# Designing a nanobody against a greasy strand with charged edges

Some binding sites ask for two kinds of chemistry at once, and this one does. Down its middle ran a row of oily side chains, several of them aromatic, which a binder could cover only by giving up water on both sides. Around that row sat acidic residues and an arginine, which would be costly to bury without a partner. A good binder had to be greasy in the center, polar at the rim, and shaped to do both together.

The target was a DUF2147 domain-containing protein from bacteria. The binder was a nanobody, a single antibody domain that reaches its target mostly through three loops, CDR1, CDR2 and CDR3. Nothing here came from the bench: the structures were modelled, and every gain or loss in binding was likewise a prediction. Whether any of these designs really binds is unknown.

Target sequence: MSVVATMPALGAGAGNIVGKWKTIDDETGEPKSIVAIYEQNGKYFGRVESLFRTPDQDQDPVCDQCAEDDPRRNQKVRGMEIIQNMAFTGERWEGGTILDPANGKIYKCEIWLENGDLKVRGYIFFLFRTQTWYQES

Starting nanobody sequence: EVQLQESGGGLVQAGGSLRLSCAASGRTSSLASVGWFRQAPGKEREFVAEIDLDGGNTYYADSVKGRFTISRDNAKNTVYLQMNSLKPEDTAVYYCAALSGGSHMELYWGQGTQVTVSS

Predicted complex (target, then binder):
Amino acid sequence: MSVVATMPALGAGAGNIVGKWKTIDDETGEPKSIVAIYEQNGKYFGRVESLFRTPDQDQDPVCDQCAEDDPRRNQKVRGMEIIQNMAFTGERWEGGTILDPANGKIYKCEIWLENGDLKVRGYIFFLFRTQTWYQES
Amino acid sequence: EVQLQESGGGLVQAGGSLRLSCAASGRTSSLASVGWFRQAPGKEREFVAEIDLDGGNTYYADSVKGRFTISRDNAKNTVYLQMNSLKPEDTAVYYCAALSGGSHMELYWGQGTQVTVSS
């Protein structure tokens, strides 16, 4: 187990955030989703792989608040690419965006690793909120 | 639903000090960050200072760094801006802003407090 973990030091950098991450609802502390981060053509993207919904919630929500010119409008949140066009800068992934499919808003995004956890920061103007996503095993 | 109320503004001579307060009420447990912005007549609202409520890190615009200090009092749900070595160019309406970190991000603004620095 630990031997595989030590080899990432040689590949440390652009590929470190690739994988599946469990997101947490900051208000309830409960798991919210599994997001898969992947690389295409030197950029990084994130897709909602699964959702953790209670029986009284919509089990298959769509982004009905997405902008009319956004191709994700009225598409299912499960399977949706919510993180787009992140570029690795040597320390952080930035220059891209994250969509909140519940309200359809798109935020400037920064991503980095701390002690094996994924930090995801979204901005409104100069204020920001940082979430911690946990590696899904 | 968060309400923000600024206080502490007023008239002060150049070189003087003021302390602004931003008292938050409502669902304050979900707040992720609080900041101060200012707007002088005929200019756009500009960033002044911010405190990240998760961990307490602080951030400042270059124009105020070393003179202004942002801090918080968790017991009072209040964020402060200590403004020292004030200059006439610091004259502006100062606004408190808070970013909610609950289920999704929401931005809340106070009504503003006037700061006037006379020479």

Residues were numbered straight along each chain, not by an antibody scheme. On the target, the oily row was Ile124, Phe125, Phe126, Leu127 and Phe128, with Arg129 next to it. Asp26 and Glu27 lay in one loop, and Asp100, Ala102 and Asn103 in another.

In the starting model, the binder's CDR3 did much of the work. Leu99, Met105 and Leu107 packed against the oily row, while Gly101 and Gly102 made backbone hydrogen bonds to the target's Arg129. From CDR1, the binder's Arg27 formed a salt bridge with the target's Glu27. From CDR2, Glu50, Asp52 and Tyr59 all lay against the target's Phe128. The steps below changed this design, each starting from the best design so far.

## Step 1: S33W+G101R+L107M

The first step combined three mutations, S33W in CDR1 with G101R and L107M in CDR3. The predicted binding was far weaker than that of the best design so far, which at this point was the starting design, and that design was kept.

Before the change, the side chain of Ser33 hydrogen-bonded to the backbone of the target's Phe128, Gly101 made its backbone hydrogen bond to Arg129, and Leu107 packed on Ile124 and Phe125. The model could not place the triple variant reliably, so its new contacts could not be read. Two small residues had become large ones, and crowding was a plausible cause, but the three mutations were never separated here.

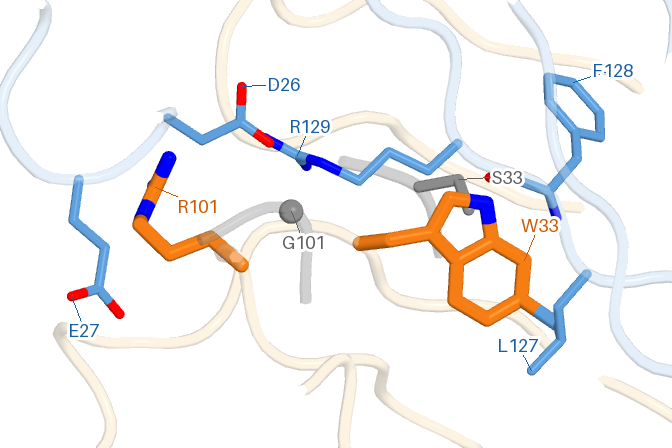
Close-up of S33W and G101R near the target's Asp26, Glu27, Leu127, Phe128 and Arg129, with the old side chains in gray, the new ones in orange and the target's residues in blue. Throughout, dashed lines are the polar contacts of just the one model drawn; the text follows the consensus of the predictions, so the two can differ.

## Step 2: L99F

Next came a single mutation in CDR3, L99F. In simulations of the complex, this variant bound far less favorably than the best design so far, so it was set aside.

Leu99 had packed on three of the target's oily residues, Ile124, Leu127 and Phe128. Phenylalanine is oily too, so a loss of greasiness could not be the explanation. More likely the larger, flat ring did not fit the space that leucine had filled. That remained an inference, because the variant's placement was too uncertain to show where the ring went.

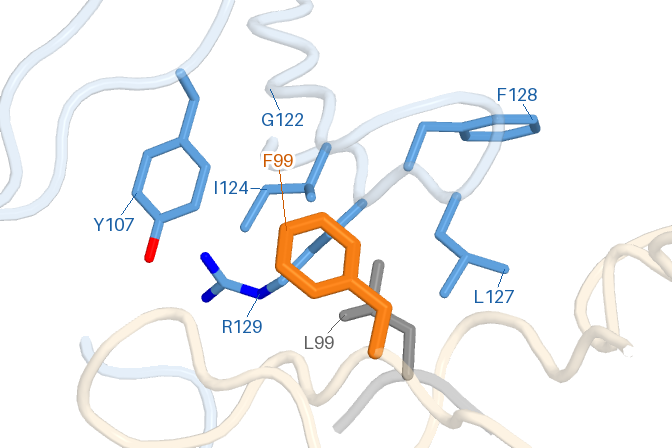
Close-up of L99F, with the target's Tyr107, Gly122, Ile124, Leu127, Phe128 and Arg129.

## Step 3: Y59Q

We then looked at Y59Q, in CDR2. The predicted call was enhanced binding, and the variant became the best design so far.

Tyr59 had packed its ring on the target's Phe128. Gln59 made only slight contact there. Elsewhere, the binder's Ser33 had moved: it now packed on Leu127 and no longer hydrogen-bonded to the backbone of Phe128. On paper that looked like a poorer interface, so the contacts did not explain the gain. What the step did suggest was that an aromatic residue at 59 was not needed, even with a phenylalanine opposite.

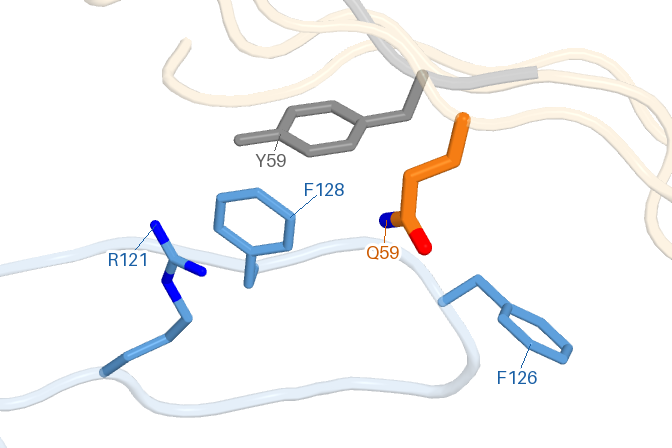
Close-up of Y59Q, with the target's Arg121, Phe126 and Phe128.

## Step 4: A98V

The fourth step changed a small CDR3 residue, A98V. The predicted consequence was weakened binding relative to the best design so far, so alanine stayed.

Residue 98 itself told us little, since both alanine and valine only grazed the target's Leu127. The differences lay around it. Ser33 regained its hydrogen bond to the backbone of Phe128 but lost its packing on Leu127. Ala32 shifted its packing from Arg129 to Phe128, and Arg27 now packed on Glu27. Against those changes, Gly102 lost its backbone hydrogen bond to Arg129. The extra bulk of valine may have nudged the loop enough to cost that bond.

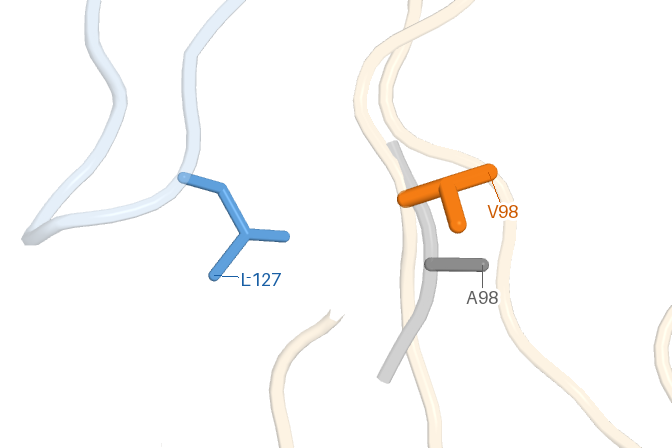
Close-up of A98V, with the target's Leu127.

## Step 5: E50L

Binding to the target was examined next for E50L, in CDR2. The predicted result was a gain over the best design so far, and E50L was carried forward.

Glu50 had lain against Leu127 and Phe128, an awkward place for a negative charge. Leu50 covered the same two residues and reached Phe126 as well. Ser33 recovered its side-chain hydrogen bond to the backbone of Phe128, though its packing on Leu127 was lost, as was that of the binder's Phe37 on Phe125. The likely reason for the gain was simple: an oily side chain suits an oily surface, while a charged one gives up water there for little return.

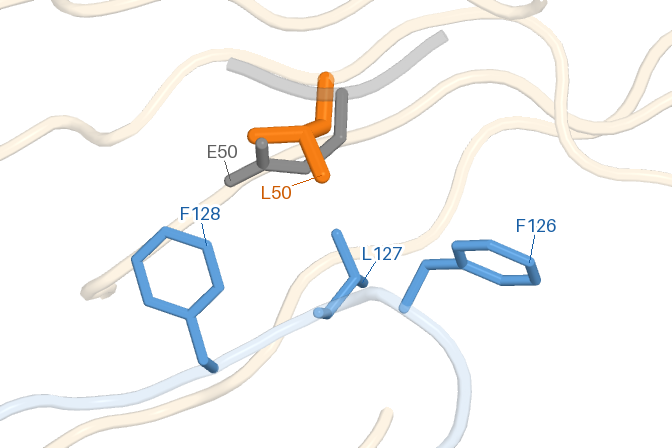
Close-up of E50L, with the target's Phe126, Leu127 and Phe128.

## Step 6: L107A

L107A trimmed a CDR3 side chain almost to nothing. This variant was predicted to be a much weaker binder than the best design so far, and Leu107 was retained.

Leu107 had packed on the target's Ile124 and Phe125. Ala107 made only passing contact with Ile124 and none with Phe125. Two polar contacts disappeared as well: the backbone hydrogen bond from Gly101 to Arg129, and the hydrogen bond between the binder's His104 and the target's Asp100. Alanine was probably too short to fill the space, leaving oily surface uncovered.

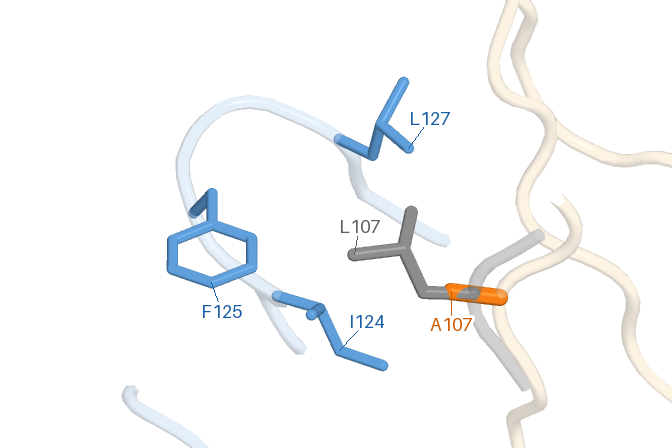
Close-up of L107A, with the target's Ile124, Phe125 and Leu127.

## Step 7: G35Y

The mutation here was G35Y, at the end of CDR1. Its binding was predicted to be far weaker than that of the best design so far, which did not change.

Gly35 had made only slight contact with Leu127, so little was at stake in the old contact itself. The variant gave no dependable placement, and its new contacts were unknown. The likeliest trouble was size: a residue with no side chain had been replaced by a large aromatic one close to the interface.

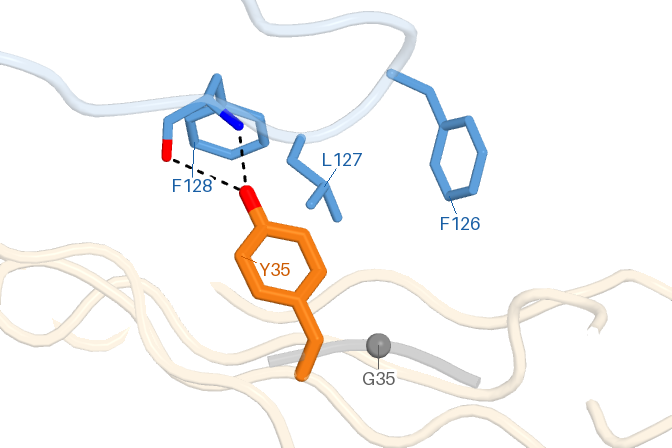
Close-up of G35Y, with the target's Phe126, Leu127 and Phe128.

## Step 8: A32T

In simulations of the complex, the A32T variant, also in CDR1, bound about as favorably as the best design so far. With no clear gain, Ala32 was kept.

Ala32 had packed on the target's Arg129. Thr32 kept that packing, and its side chain added a hydrogen bond to the backbone of Phe128. An extra hydrogen bond might have been expected to help. One possible reason it did not is that polar groups must give up water to form such a bond, and the exchange can come out even.

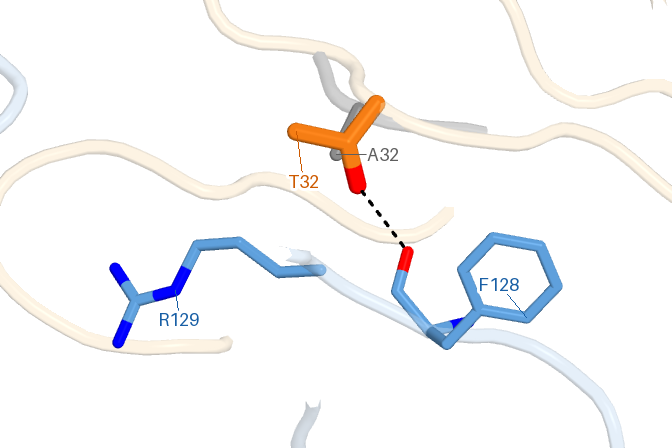
Close-up of A32T, with the target's Phe128 and Arg129.

## Step 9: V34I+L50T+H104R

We looked next at three mutations together: V34I in CDR1, L50T in CDR2 and H104R in CDR3. The predicted call was sharply reduced binding, and the best design so far stood.

Position 34 grazed Leu127 before and after. At 50, leucine had packed on Phe126, Leu127 and Phe128, while threonine only brushed the first two. At 104, the histidine's hydrogen bond to Asp100 gave way to slight contacts from arginine with Asp100, Asn103 and Arg129. The loss of oily cover at 50 was a reasonable suspect, but with three mutations made at once the blame could not be assigned.

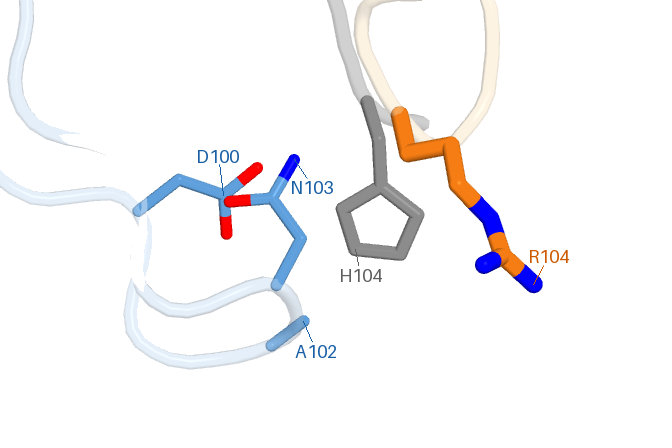
Close-up of H104R, with the target's Asp100, Ala102 and Asn103.

## Step 10: M105F

M105F, in CDR3, came next. The predicted consequence was strongly weakened binding, so methionine remained in the best design so far.

Met105 had packed on Tyr107, Gly122, Tyr123, Ile124 and Arg129 of the target. Phe105 held on to Tyr107, Gly122 and Arg129, and its backbone gained hydrogen bonds to Asp100 and Asn103. Beside it, His104 now packed on Asn103 and lost its hydrogen bond to Asp100. The new bonds clearly did not rescue the variant. A stiff ring, less able to adapt than methionine's flexible chain, may have forced this part of the loop into a poorer arrangement.

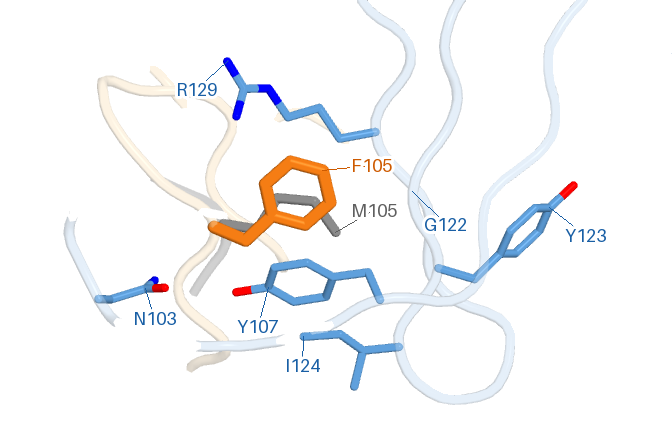
Close-up of M105F, with the target's Asn103, Tyr107, Gly122, Tyr123, Ile124 and Arg129.

## Step 11: D52E

Binding was then examined for D52E, in CDR2, a change that kept the charge and lengthened the side chain. The predicted result was a loss relative to the best design so far, and Asp52 stayed.

Both aspartate and glutamate packed on the target's Phe128. The visible losses were at neighboring positions: Leu50 no longer packed on Phe126, and His104 lost its hydrogen bond to Asp100. Since the charge was the same, the added length was the likelier cause.

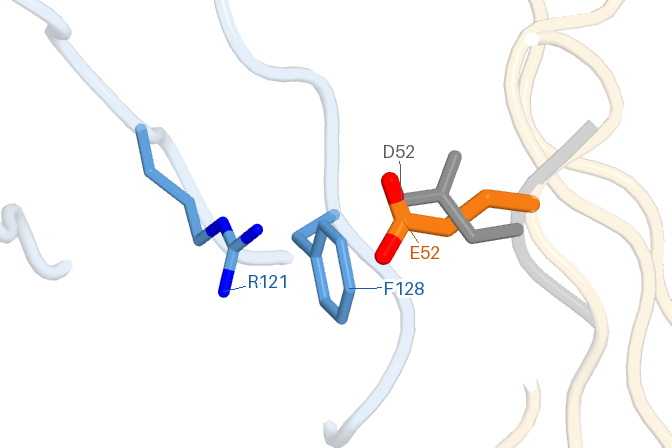
Close-up of D52E, with the target's Arg121 and Phe128.

## Step 12: D52Y

The same position was tested with an aromatic residue, D52Y. This variant was predicted to be a far weaker binder than the best design so far, and was not adopted.

Asp52 had packed on Phe128, and one might have hoped that a tyrosine would stack there instead. The model offered no trustworthy placement, so whether it did could not be seen. Tyrosine is much bulkier than aspartate, and together with the previous step this hinted that there was little spare room at 52.

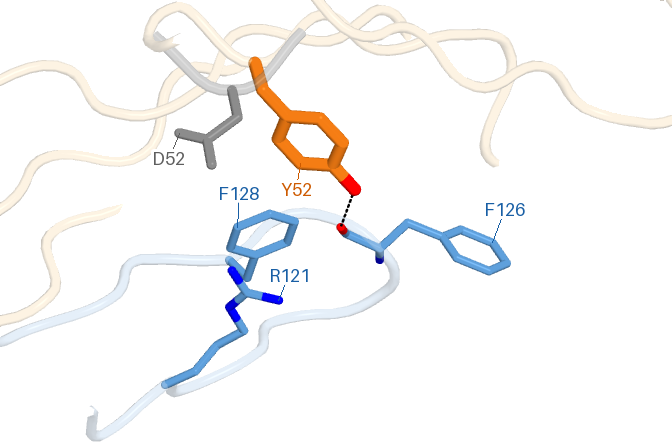
Close-up of D52Y, with the target's Arg121, Phe126 and Phe128.

## Step 13: L50Y+D52W+G101N

This step joined L50Y and D52W in CDR2 with G101N in CDR3. Its binding was predicted to be far weaker than that of the best design so far, which was left as it was.

The mutations touched Leu50, with its packing on Phe126, Leu127 and Phe128; Asp52, with its packing on Phe128; and Gly101, with its backbone hydrogen bond to Arg129. Once again the variant's position on the target was unreliable. All three new side chains were larger than the old ones, so crowding was a fair guess, but no single mutation could be blamed.

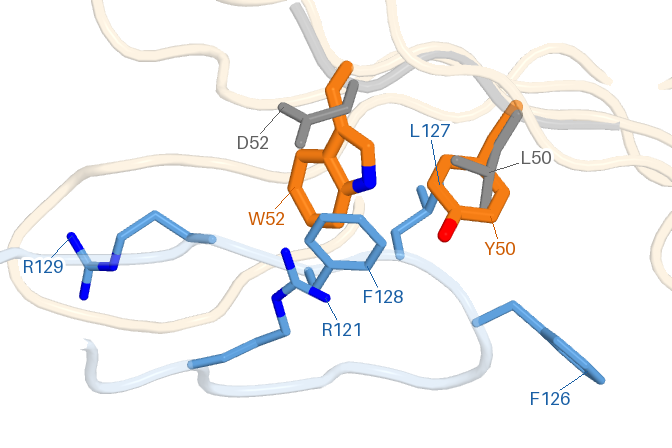
Close-up of L50Y and D52W, with the variant laid onto the earlier design's pose, near the target's Arg121, Phe126, Leu127, Phe128 and Arg129.

## Step 14: L50P

In simulations of the complex, L50P, a lone mutation in CDR2, bound far less favorably than the best design so far. Leu50 was kept.

Proline is nonpolar, yet Pro50 only skimmed Phe126 and Leu127 and lost Phe128 altogether, where leucine had packed on all three. Being greasy was evidently not enough in the model. Proline's compact, rigid ring probably could not cover what leucine's longer side chain had covered.

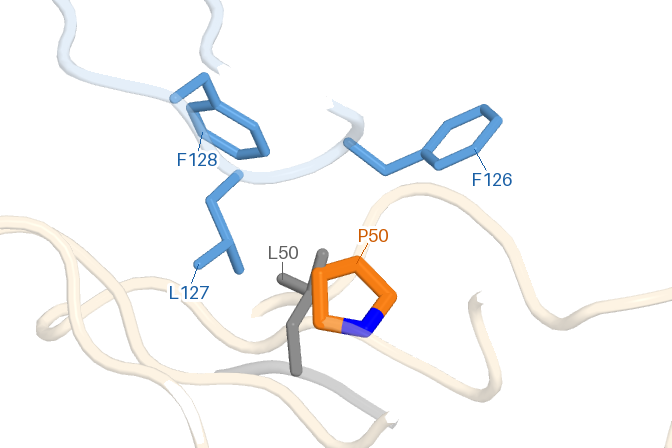
Close-up of L50P, with the target's Phe126, Leu127 and Phe128.

## Step 15: L107Q

We came back to position 107 in CDR3 with L107Q. The predicted call was a large reduction in binding, and the best design so far kept its leucine.

Leu107 had packed on Ile124 and Phe125. Glutamine is closer to leucine in size than alanine is, but it carries a polar amide. Placing that amide against two oily residues would cost it water without an obvious partner, which may be why the variant fared badly. Its pose was too uncertain to check.

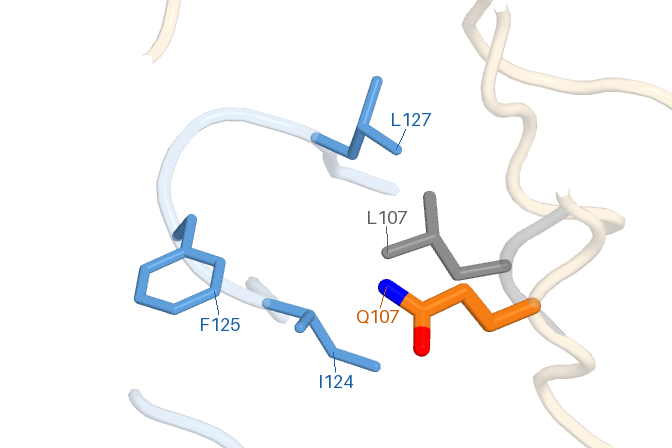
Close-up of L107Q, with the target's Ile124, Phe125 and Leu127.

## Step 16: S33G+V34K+A97F

Three mutations came together here: S33G and V34K in CDR1, and A97F in CDR3. The predicted consequence was much weaker binding, and none of them was carried forward.

Ser33 had supplied the side-chain hydrogen bond to the backbone of Phe128, which glycine, having no side chain, could not make. Val34 and Ala97 had each touched Leu127 only lightly, and they became a charged residue and a bulky one. The complex could not be modelled with confidence, and the harm could not be divided among the three.

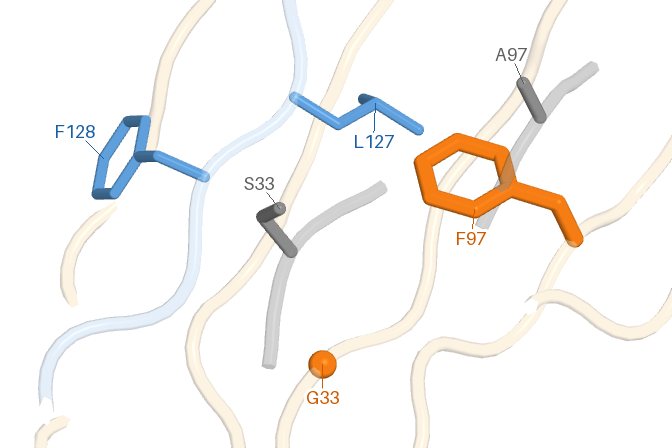
Close-up of S33G and A97F, with the target's Leu127 and Phe128.

## Step 17: S30R+S33T+M105L

The last step combined S30R and S33T in CDR1 with M105L in CDR3. Binding was examined as before, and the predicted result was a gain over the best design so far, so all three mutations were accepted.

Ser30 had made slight contact with Glu27. Arg30 formed a salt bridge with it, and its side chain also hydrogen-bonded to the backbone of Asp26. Thr33 kept serine's hydrogen bond to the backbone of Phe128 and added packing on Leu127 and Phe128. Leu105 still packed on Tyr107, Gly122 and Arg129 but gave up Tyr123 and Ile124. Opposite charges meeting at the acidic loop offered an appealing explanation, but the mutations were not tested apart, so the credit stayed shared.

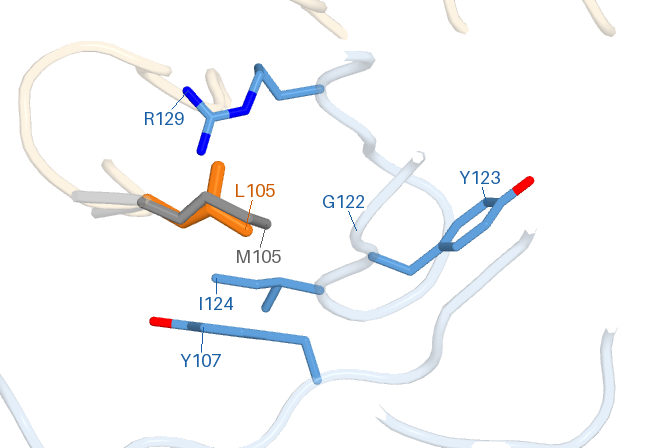
Close-up of M105L, with the target's Tyr107, Gly122, Tyr123, Ile124 and Arg129.

## The final design

The step 17 variant was the best overall, with predicted binding far better than that of the starting design. It carried S30R, S33T, E50L, Y59Q and M105L.

Final nanobody sequence: EVQLQESGGGLVQAGGSLRLSCAASGRTSRLATVGWFRQAPGKEREFVALIDLDGGNTQYADSVKGRFTISRDNAKNTVYLQMNSLKPEDTAVYYCAALSGGSHLELYWGQGTQVTVSS

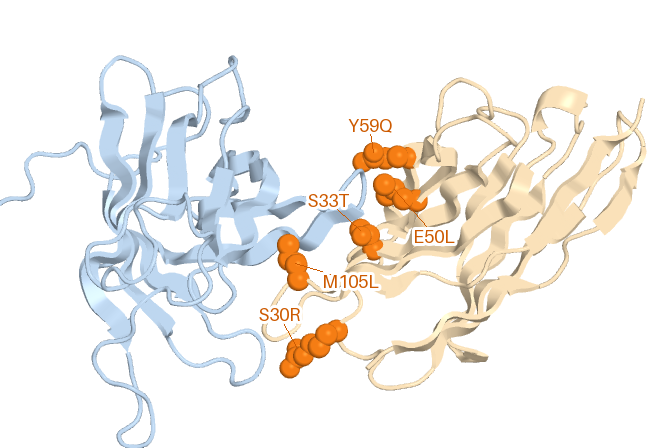
The whole final complex, with the target in pale blue, the binder in pale orange and the side chains that differ from the start shown as orange spheres.

## What this target wants from a binder

The predictions favor an oily center built from leucines. At binder position 50, leucine covered the target's Phe126, Leu127 and Phe128; it outdid glutamate, and proline failed there on its own. At 107, leucine against Ile124 and Phe125 was clearly preferred to alanine, too short, and glutamine, too polar. At 99, leucine was favored over phenylalanine. Position 105 seems to want a flexible, unbranched or modestly branched oily chain: methionine served, leucine was part of a successful set, and phenylalanine did poorly.

Around that center, the predictions favor polar residues with definite partners. Arg27 paired with the target's Glu27 throughout the designs that were kept, and Arg30 joined it in the final one, though its own contribution was never isolated. At 33, a small side chain able to hydrogen-bond to the backbone of Phe128 looks suitable, with threonine a promising choice. At 52, aspartate was better than the longer glutamate or the bulkier tyrosine. His104, bonded to Asp100, and Gly101, bonded through its backbone to Arg129, are sensible to keep, although their replacements were tested only alongside other mutations.

What to avoid, on these predictions, is bulk where the binder is tight. Valine at 98 and tyrosine at 35 both hurt by themselves. Nor does an aromatic target residue always call for an aromatic partner: glutamine was favored over tyrosine at 59, for reasons the contacts did not reveal. And an added hydrogen bond is no guarantee of a gain, as threonine at 32 and phenylalanine at 105 both showed in the models.